Student: The target is a BRO1 domain-containing protein from Heracleum sosnowskyi.

Target sequence: MLLHLRSSSQHVRTDSEEATAPSNVASLNEHTEINWHHVQFKTTLFLAEACGRYAAQLYDKKEFGEEIAWLKKGIDALHEARKSFSKGTAHQILDAFNTSESNLKYKLERAMKENDQVYRMRVPDKEMDFPESFLALEGH

Starting minibinder sequence: MSFFDRILSSKDLDEKKKKLQIIFKNNPEAELEFLKKNGPDSGLEDIPDEKASPKELLEMAKDLLKN

Backbone model:
């Protein structure tokens, strides 16, 4: 264990374009890592979709600048998660990401055009959070 | 720190992954349970409902990271 970890640490400077031909130990870690990335992708998908649906509520409240900020936030989350895509990523996740991103980008383009031409609302900075009522766990 | 930053922090996710790897190393039955609940075969049931509210989607995201 310690020898393998120290060898991995010194491996930082080596080439990483080698073909994947894992050993039994590497195969175990690879399966856990693939399944963990799957959880990350599903979590990101749910968060991005939540951003888009919250942005629709903001549109209904005439909060056009906030709508834009939340659509961008969802798109950015999807883009960041795509960096971890691999050959093992489930096709349903890939399809859902593509659909979600396309829908969010379409809404963003419409929202930005309307805001630039008509509403001219300030677009908030990135450090936004969902309302507290969305984050509460109590079912009352 | 925002809920987004907390949930999607790569540092916190890496720490959670490492803890699970330690647990699974000595308990293959726990790994099988994790795969059954969170692996690729569970993905069809977890695709977001078209009618789900933002709050419902956030609850689903929290549940994925809890278990």
């Amino acid at each position: 264990m310690l020898l393998h970890l120290r060898s991995s640490s010194q491996h930082v400077r080596t080439d990483s374009e080698e073909a994947t031909a894992p050993s039994n130990v590497a195969s175990l870690n690879e399966h856990t890592e693939i399944n963990w990335h799957h959880v990350q992708f599903k979590t990101t998908l749910f968060l991005a979709e939540a951003c888009g649906r919250y942005a629709a509520q903001l549109y209904d409240k005439k909060e056009f600048g906030e709508e834009i900020a939340w659509l961008k936030k969802g798109i950015d989350a999807l883009h960041e998660a795509r960096k971890s895509f691999s050959k093992g990523t489930a096709h349903q996740i890939l399809d859902a990401f593509n659909t979600s991103e396309s829908n969010l980008k379409y809404k963003l383009e419409r929202a930005m055009k309307e805001n630039d031409q008509v509403y001219r609302m300030r677009v908030p900075d990135k450090e936004m959070d969902f309302p507290e009522s969305f984050l509460a766990l109590e079912g009352h | 720190m925002s809920f987004f930053d907390r949930i999607l922090s790569s540092k916190d996710l890496d720490e959670k992954k490492k803890k699970l790897q330690i647990i699974f190393k000595n308990n293959p039955e726990a790994e099988l349970e994790f795969l059954k609940k969170n692996g690729p075969d569970s993905g069809l049931e977890d695709i977001p409902d078209e009618k789900a509210s933002p709050k419902e989607l956030l609850e689903m995201a929290k549940d994925l990271l809890k278990n």

Tutor: All structures and outcomes here are computed predictions, and none is confirmed by experiment.

Student: What do the binder mutations S42→R and L44→F do together?

Tutor: This mutant is predicted to bind more weakly than the start. S42 hydrogen-bonds to the target's K42, and L44 rests against its Q92. The larger replacements may crowd that area, but the mutant has no reliable placement to show it. The start remains the running best.

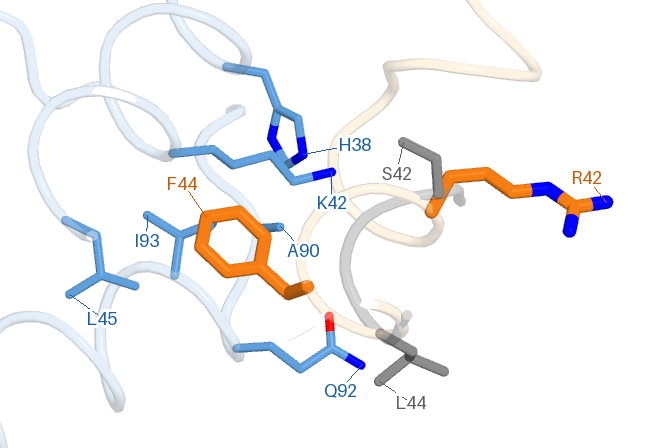
S42→R and L44→F overlaid on the earlier pose near target K42 and Q92, with old side chains gray, new ones orange and target residues blue. The close-ups each come from a single predicted structure, whose polar contacts are dashed; the discussion ignores those that don't recur across predictions.

Student: What about D46→A with K62→F?

Tutor: The pair is expected to give a weaker binder and is dropped. D46 has no steady partner, while K62 hydrogen-bonds to the backbone of target L135. Phenylalanine's side chain cannot make that bond, although with the mutant's position uncertain, the cause stays open.

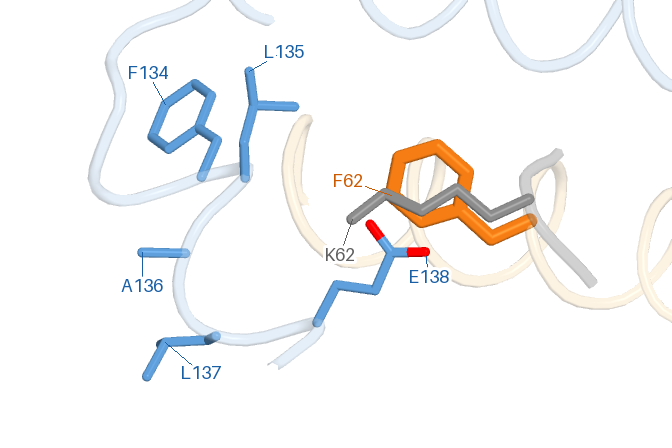
K62→F near target F134, L135 and A136.

Student: And M60→K?

Tutor: It is predicted to bind more tightly and becomes the running best. Like methionine, lysine lies against target F46, and binder L57 now reaches that ring too. Lysine's carbon chain may preserve the packing while its charged tip suits an exposed edge.

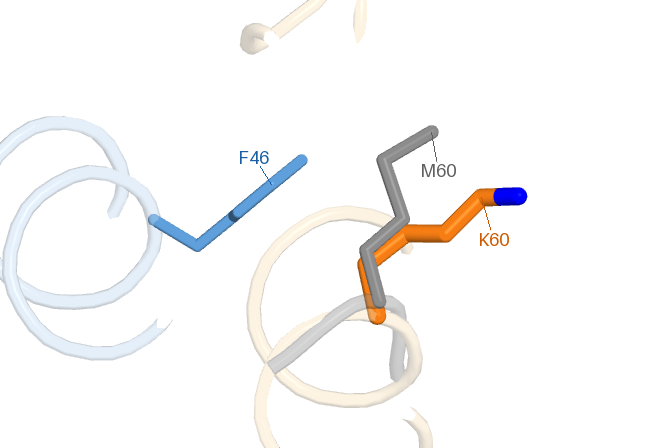
M60→K beside target F46.

Student: How does P48→F with L58→I fare?

Tutor: This is expected to be a stronger binder, so both mutations carry forward. P48 touches target L45, F46 and E49; phenylalanine keeps E49 and reaches A96, T99 and S100 instead, on another helix. I58 keeps the target's F130 and F134, trading A50 for L135. The ring's longer reach plausibly helps, but either mutation could be responsible.

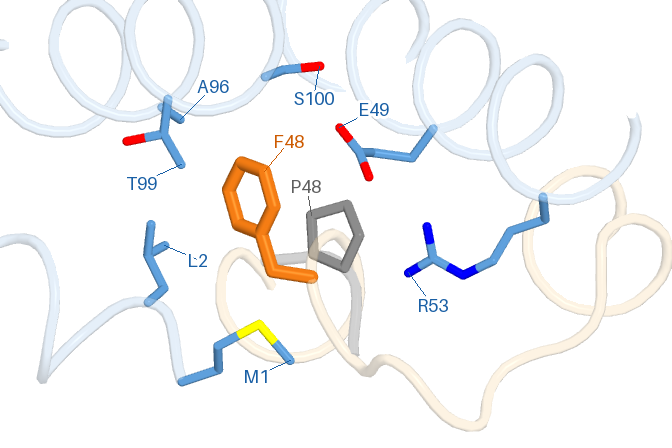
P48→F near target E49, A96, T99 and S100.

Student: What happens with D49→S?

Tutor: Predicted binding is weaker, so D49 stays. Both residues hydrogen-bond through the backbone to target R53. Removing a negative charge near that arginine may cost some attraction, and binder P40 and L44 also lose packing.

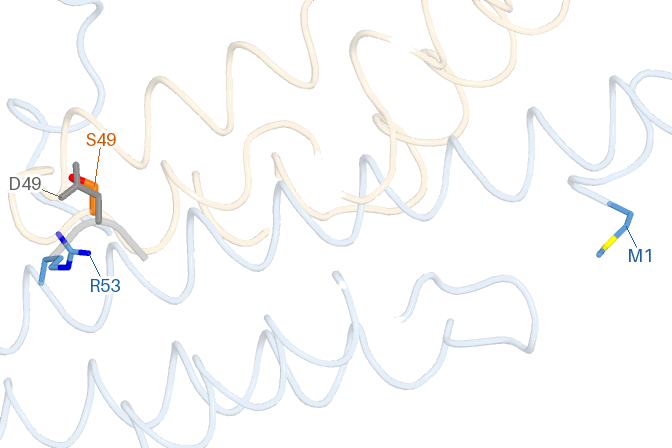
D49→S beside target R53.

Student: And Q21→M in the binder's second helix?

Tutor: The mutant is predicted to bind more tightly and takes over as the running best. Glutamine only grazes target T32 and W36, whereas methionine settles against T32 and E33. Binder K16, F24 and F34 also regain contacts, suggesting that this end sits more snugly.

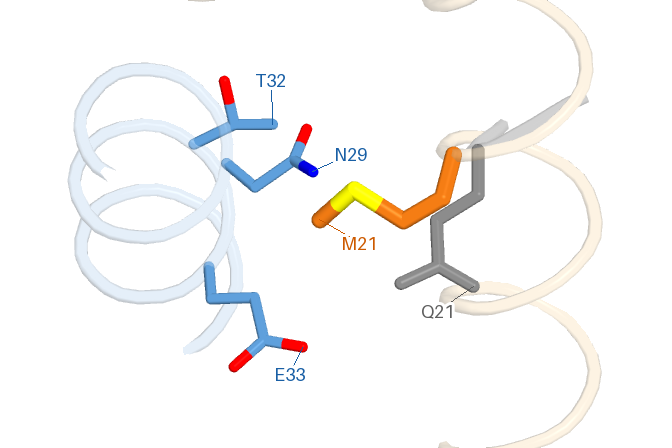
Q21→M near target T32 and E33, with the old binder overlaid on the new pose.

Student: What comes of G39→N with I47→Y?

Tutor: A much weaker binder is expected, and neither mutation is kept. Position 39 retains its backbone bond to target K42. Tyrosine leaves K42 and reaches target E49 and S100, while binder F48 loses target E49 and A96. The neighboring rings may compete for space, though losing glycine's flexibility could matter too.

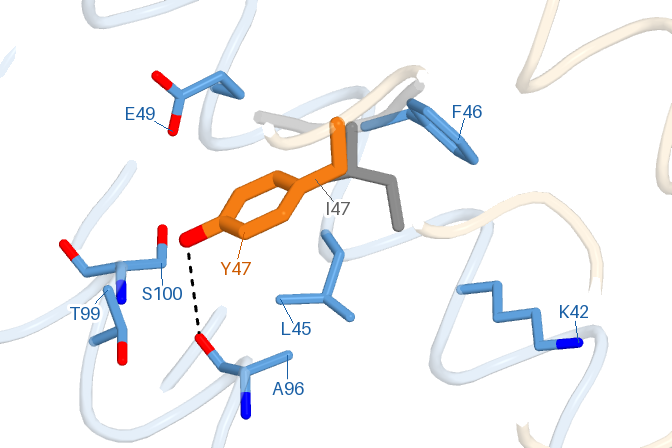
I47→Y among target K42, L45, F46, E49 and S100.

Student: Both D5→E and E31→D preserve charge. How do they do?

Tutor: Together they are predicted to bind more weakly, leaving the running best unchanged. Position 5 still sits near the like-charged target E127. The shorter D31 gives up the target's L28 and its hydrogen bond to T32, bonding to H31 instead. Side-chain length can change partners even when charge is preserved.

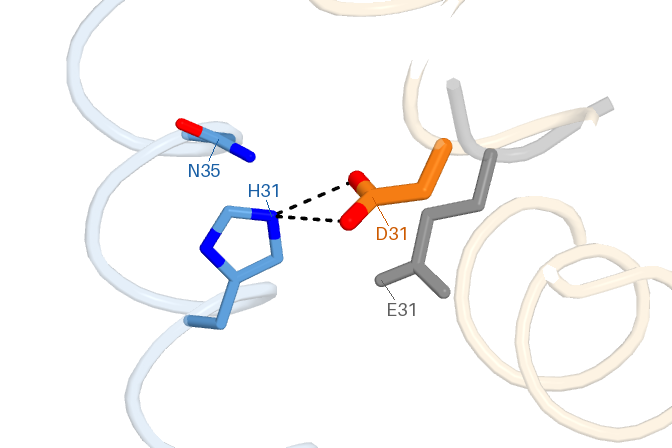
E31→D near target H31 and N35, with the old binder overlaid on the new pose.

Student: What about M21→K with N38→R?

Tutor: This mutant is expected to be a stronger binder and is the new running best. Where methionine packs on target T32 and E33, lysine forms a salt bridge with E33 and leans on W36. Position 38 exchanges packing on target V39 for a backbone bond to K42. Lysine suits an acid beside an aromatic ring, but its share of the gain is unknown.

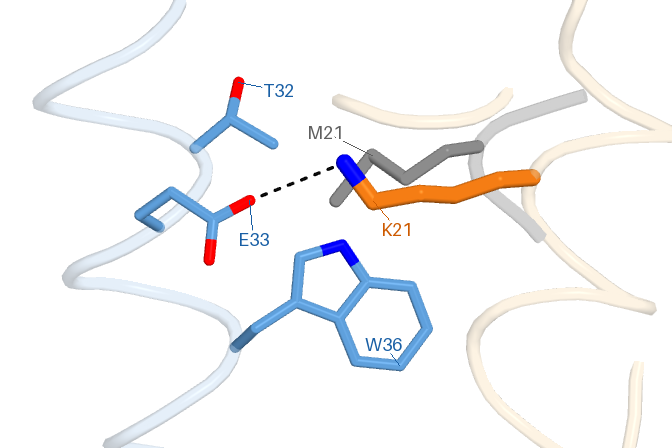
M21→K near target T32, E33 and W36, with the old binder overlaid on the new pose.

Student: Does L65→F change anything?

Tutor: Predicted binding is about the same, so L65 stays. Leucine hardly reaches target V39, while phenylalanine packs against it. Extra contact near the binder's end apparently adds little.

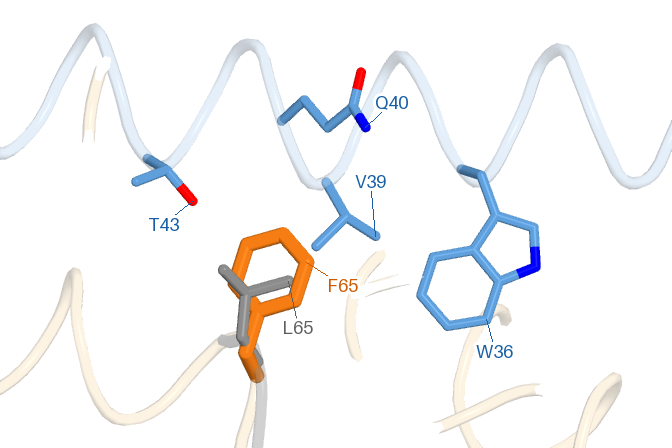
L65→F near target W36, V39, Q40 and T43.

Student: How about F34→H with K55→E?

Tutor: The pair is predicted to bind far more weakly and is set aside. F34 packs on target W36, but the smaller, more polar histidine only brushes target N35. Binder K21 and E31 lose that tryptophan too. Position 55 still touches target F134, so the lost packing is a likely cause, though the charge reversal may contribute.

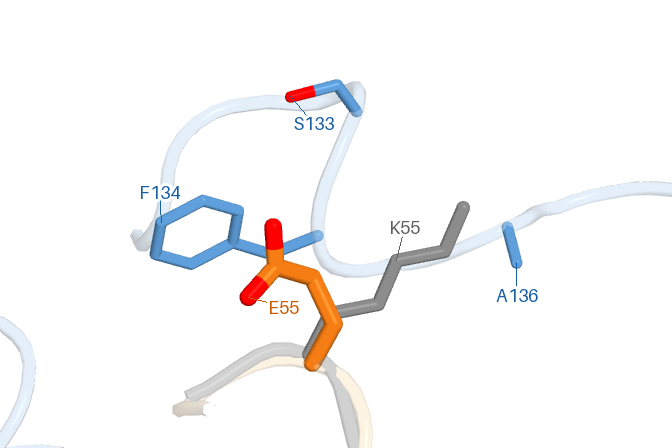
K55→E near target S133, F134 and A136.

Student: And F4→L with L57→K?

Tutor: This is expected to be a much weaker binder, so both originals remain. F4 nestles among target L47, C51, K73, A77 and F130, and L57 lies against target F46, E49, A50 and R53. Shrinking one probably leaves a gap, and charging the other may repel R53. No dependable pose emerges to check either idea.

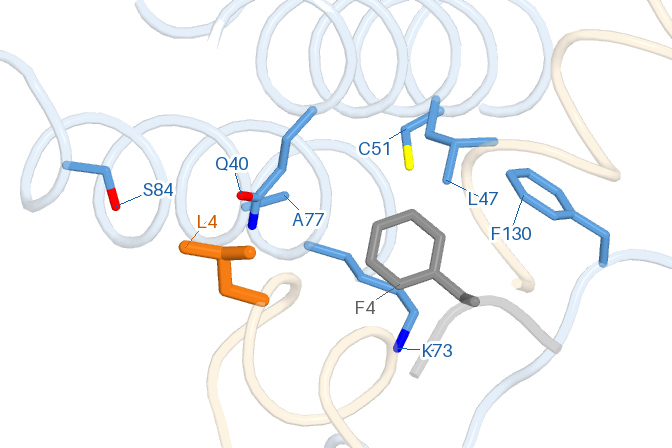
F4→L overlaid on the earlier pose near target L47, C51, K73, A77 and F130.

Student: What do R38→Q and P54→F do?

Tutor: Predicted binding weakens sharply, and the running best stands. Glutamine loses the backbone bond to target K42. Phenylalanine keeps proline's target partners, R53, Y54, Q57 and F134, and adds A50 and F130. Yet the salt bridges from binder D5 to target K73 and binder K21 to target E33 disappear. The bulky ring may shift the whole binder.

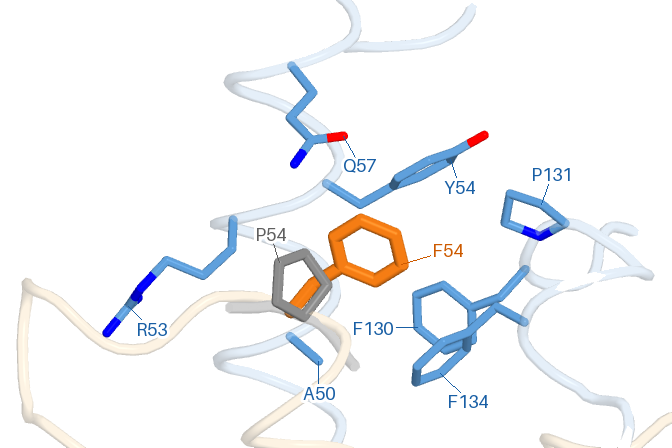
P54→F among target A50, R53, Y54, Q57, F130 and F134.

Student: What about L13→R?

Tutor: It is predicted to bind about equally well and is not adopted. Arginine keeps leucine's packing on target Q40 and adds a hydrogen bond to T44. Binder I58 and K62 lose target L135, perhaps offsetting that addition.

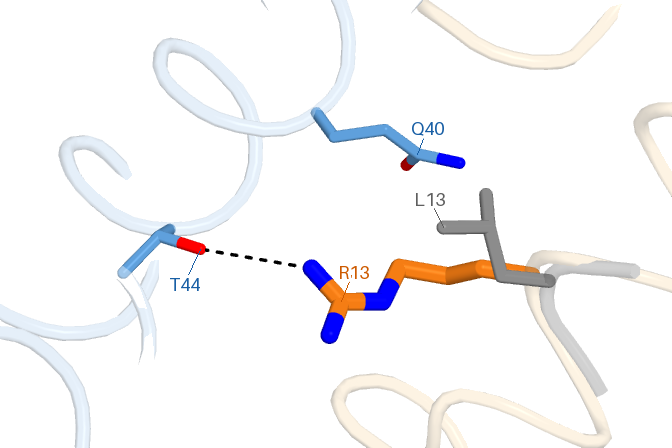
L13→R beside target Q40 and T44.

Student: And S42→A?

Tutor: A weaker binder is expected, so serine stays. The backbone bond to target K42 survives, and the contacts don't explain the decline. Serine's hydroxyl might help shape the binder's loop.

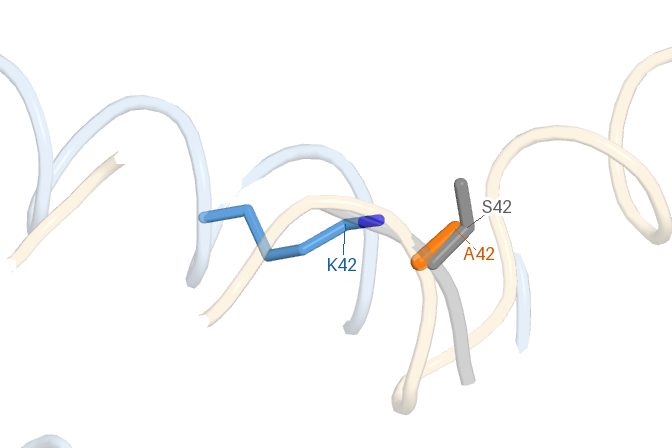
S42→A beside target K42.

Student: How does L44→F do when paired with R38→I?

Tutor: The mutant is predicted to bind more weakly and is dropped. I38 keeps the backbone bond to target K42 and adds V39. F44 keeps target Q92 and trades K42 for I93 and A96. Meanwhile, binder K21 and F34 come off target W36, which may outweigh the new packing.

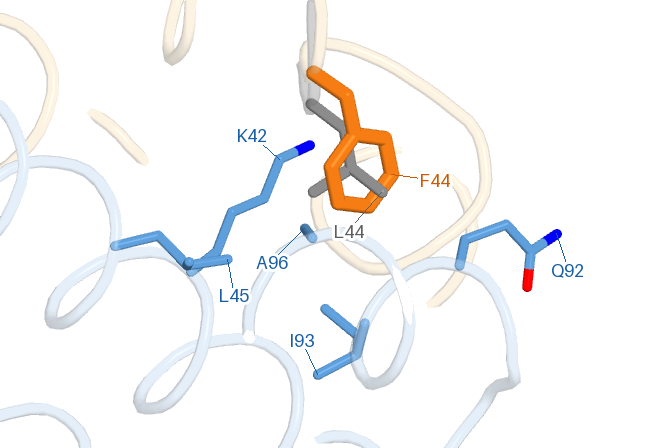
L44→F near target K42, Q92, I93 and A96.

Student: What happens with E50→S and L57→I?

Tutor: Binding is expected to be weaker, so neither carries forward. Position 50 hardly touches target R53 either way. Isoleucine keeps target F46, A50 and R53 but loses E49, and binder K62 loses its bond to target L135. Leucine's shape may fit better, or the missing negative charge may matter.

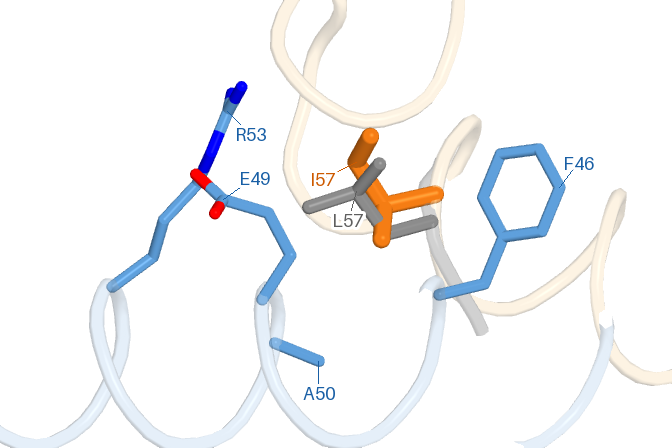
L57→I near target F46, E49, A50 and R53.

Student: And F48→M with L64→Q?

Tutor: Predicted binding is essentially unchanged, as is the running best. Methionine holds target A96 and T99 but lets go of E49 and S100. Glutamine keeps leucine's contacts with target K42, T43 and F46 and adds a hydrogen bond to the V39 backbone. Both may be tolerated, or their effects may cancel.

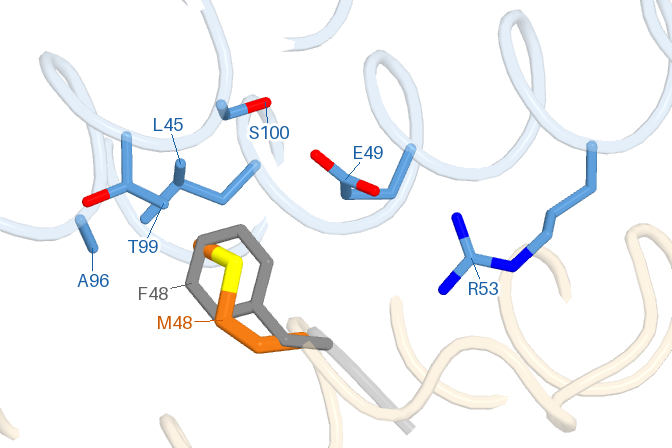
F48→M near target E49, A96, T99 and S100.

Student: What does G43→Y do?

Tutor: It is expected to make a weaker binder and is not kept. Glycine scarcely meets target K42 and F46, while tyrosine packs on F46. However, binder K21 and E31 lose target W36, and binder D5 loses target K73. Replacing glycine may reshape the loop and disturb distant contacts.

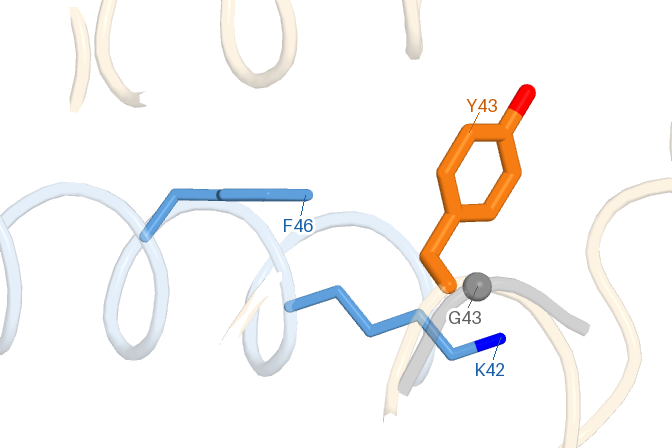
G43→Y beside target K42 and F46.

Student: Which design comes out best overall?

Tutor: The one carrying Q21→K, N38→R, P48→F, L58→I and M60→K. It is predicted to bind far more tightly than the start, with a confidently modelled interface.

Final sequence: MSFFDRILSSKDLDEKKKKLKIIFKNNPEAELEFLKKRGPDSGLEDIFDEKASPKELIEKAKDLLKN

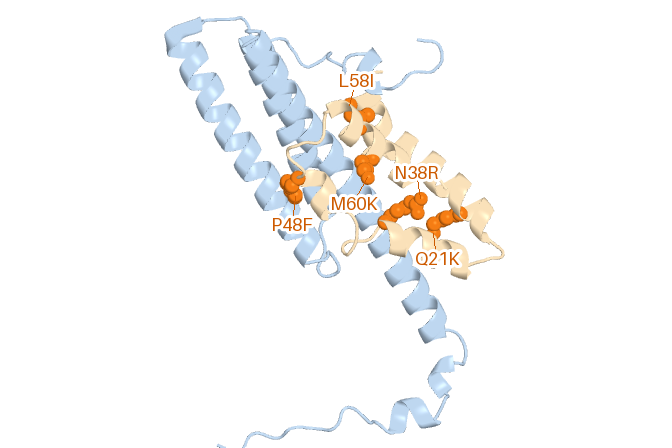
The final complex, with the target pale blue, the binder pale orange and side chains that differ from the start as orange spheres.

Student: So what does this target want from a binder?

Tutor: The predictions favor hydrophobic side chains along its helices: binder F4 near target L47 and F130, F34 on target W36, L57 across target F46 and A50, and I58 against target F130 and F134. Position 48 appears to suit a large nonpolar group reaching target A96 and T99. Much of this evidence comes from paired mutations, so individual roles are inferred.

Around that packing, they favor lysine at binder 21 beside target E33 and W36, lysine at 60 over target F46, and aspartate at 49 near target R53. The favored design also pairs binder D5 with target K73 and K62 with the backbone of target L135, while binder R38, G39 and S42 hold target K42 through backbone bonds.

They disfavor mutants that shrink the rings at binder 4 or 34, replace L57 or the loop's glycines and serine, or put bulky aromatics at 44, 47 or 54. Above all, they favor keeping the whole interface seated over adding a local contact at the expense of those around target W36.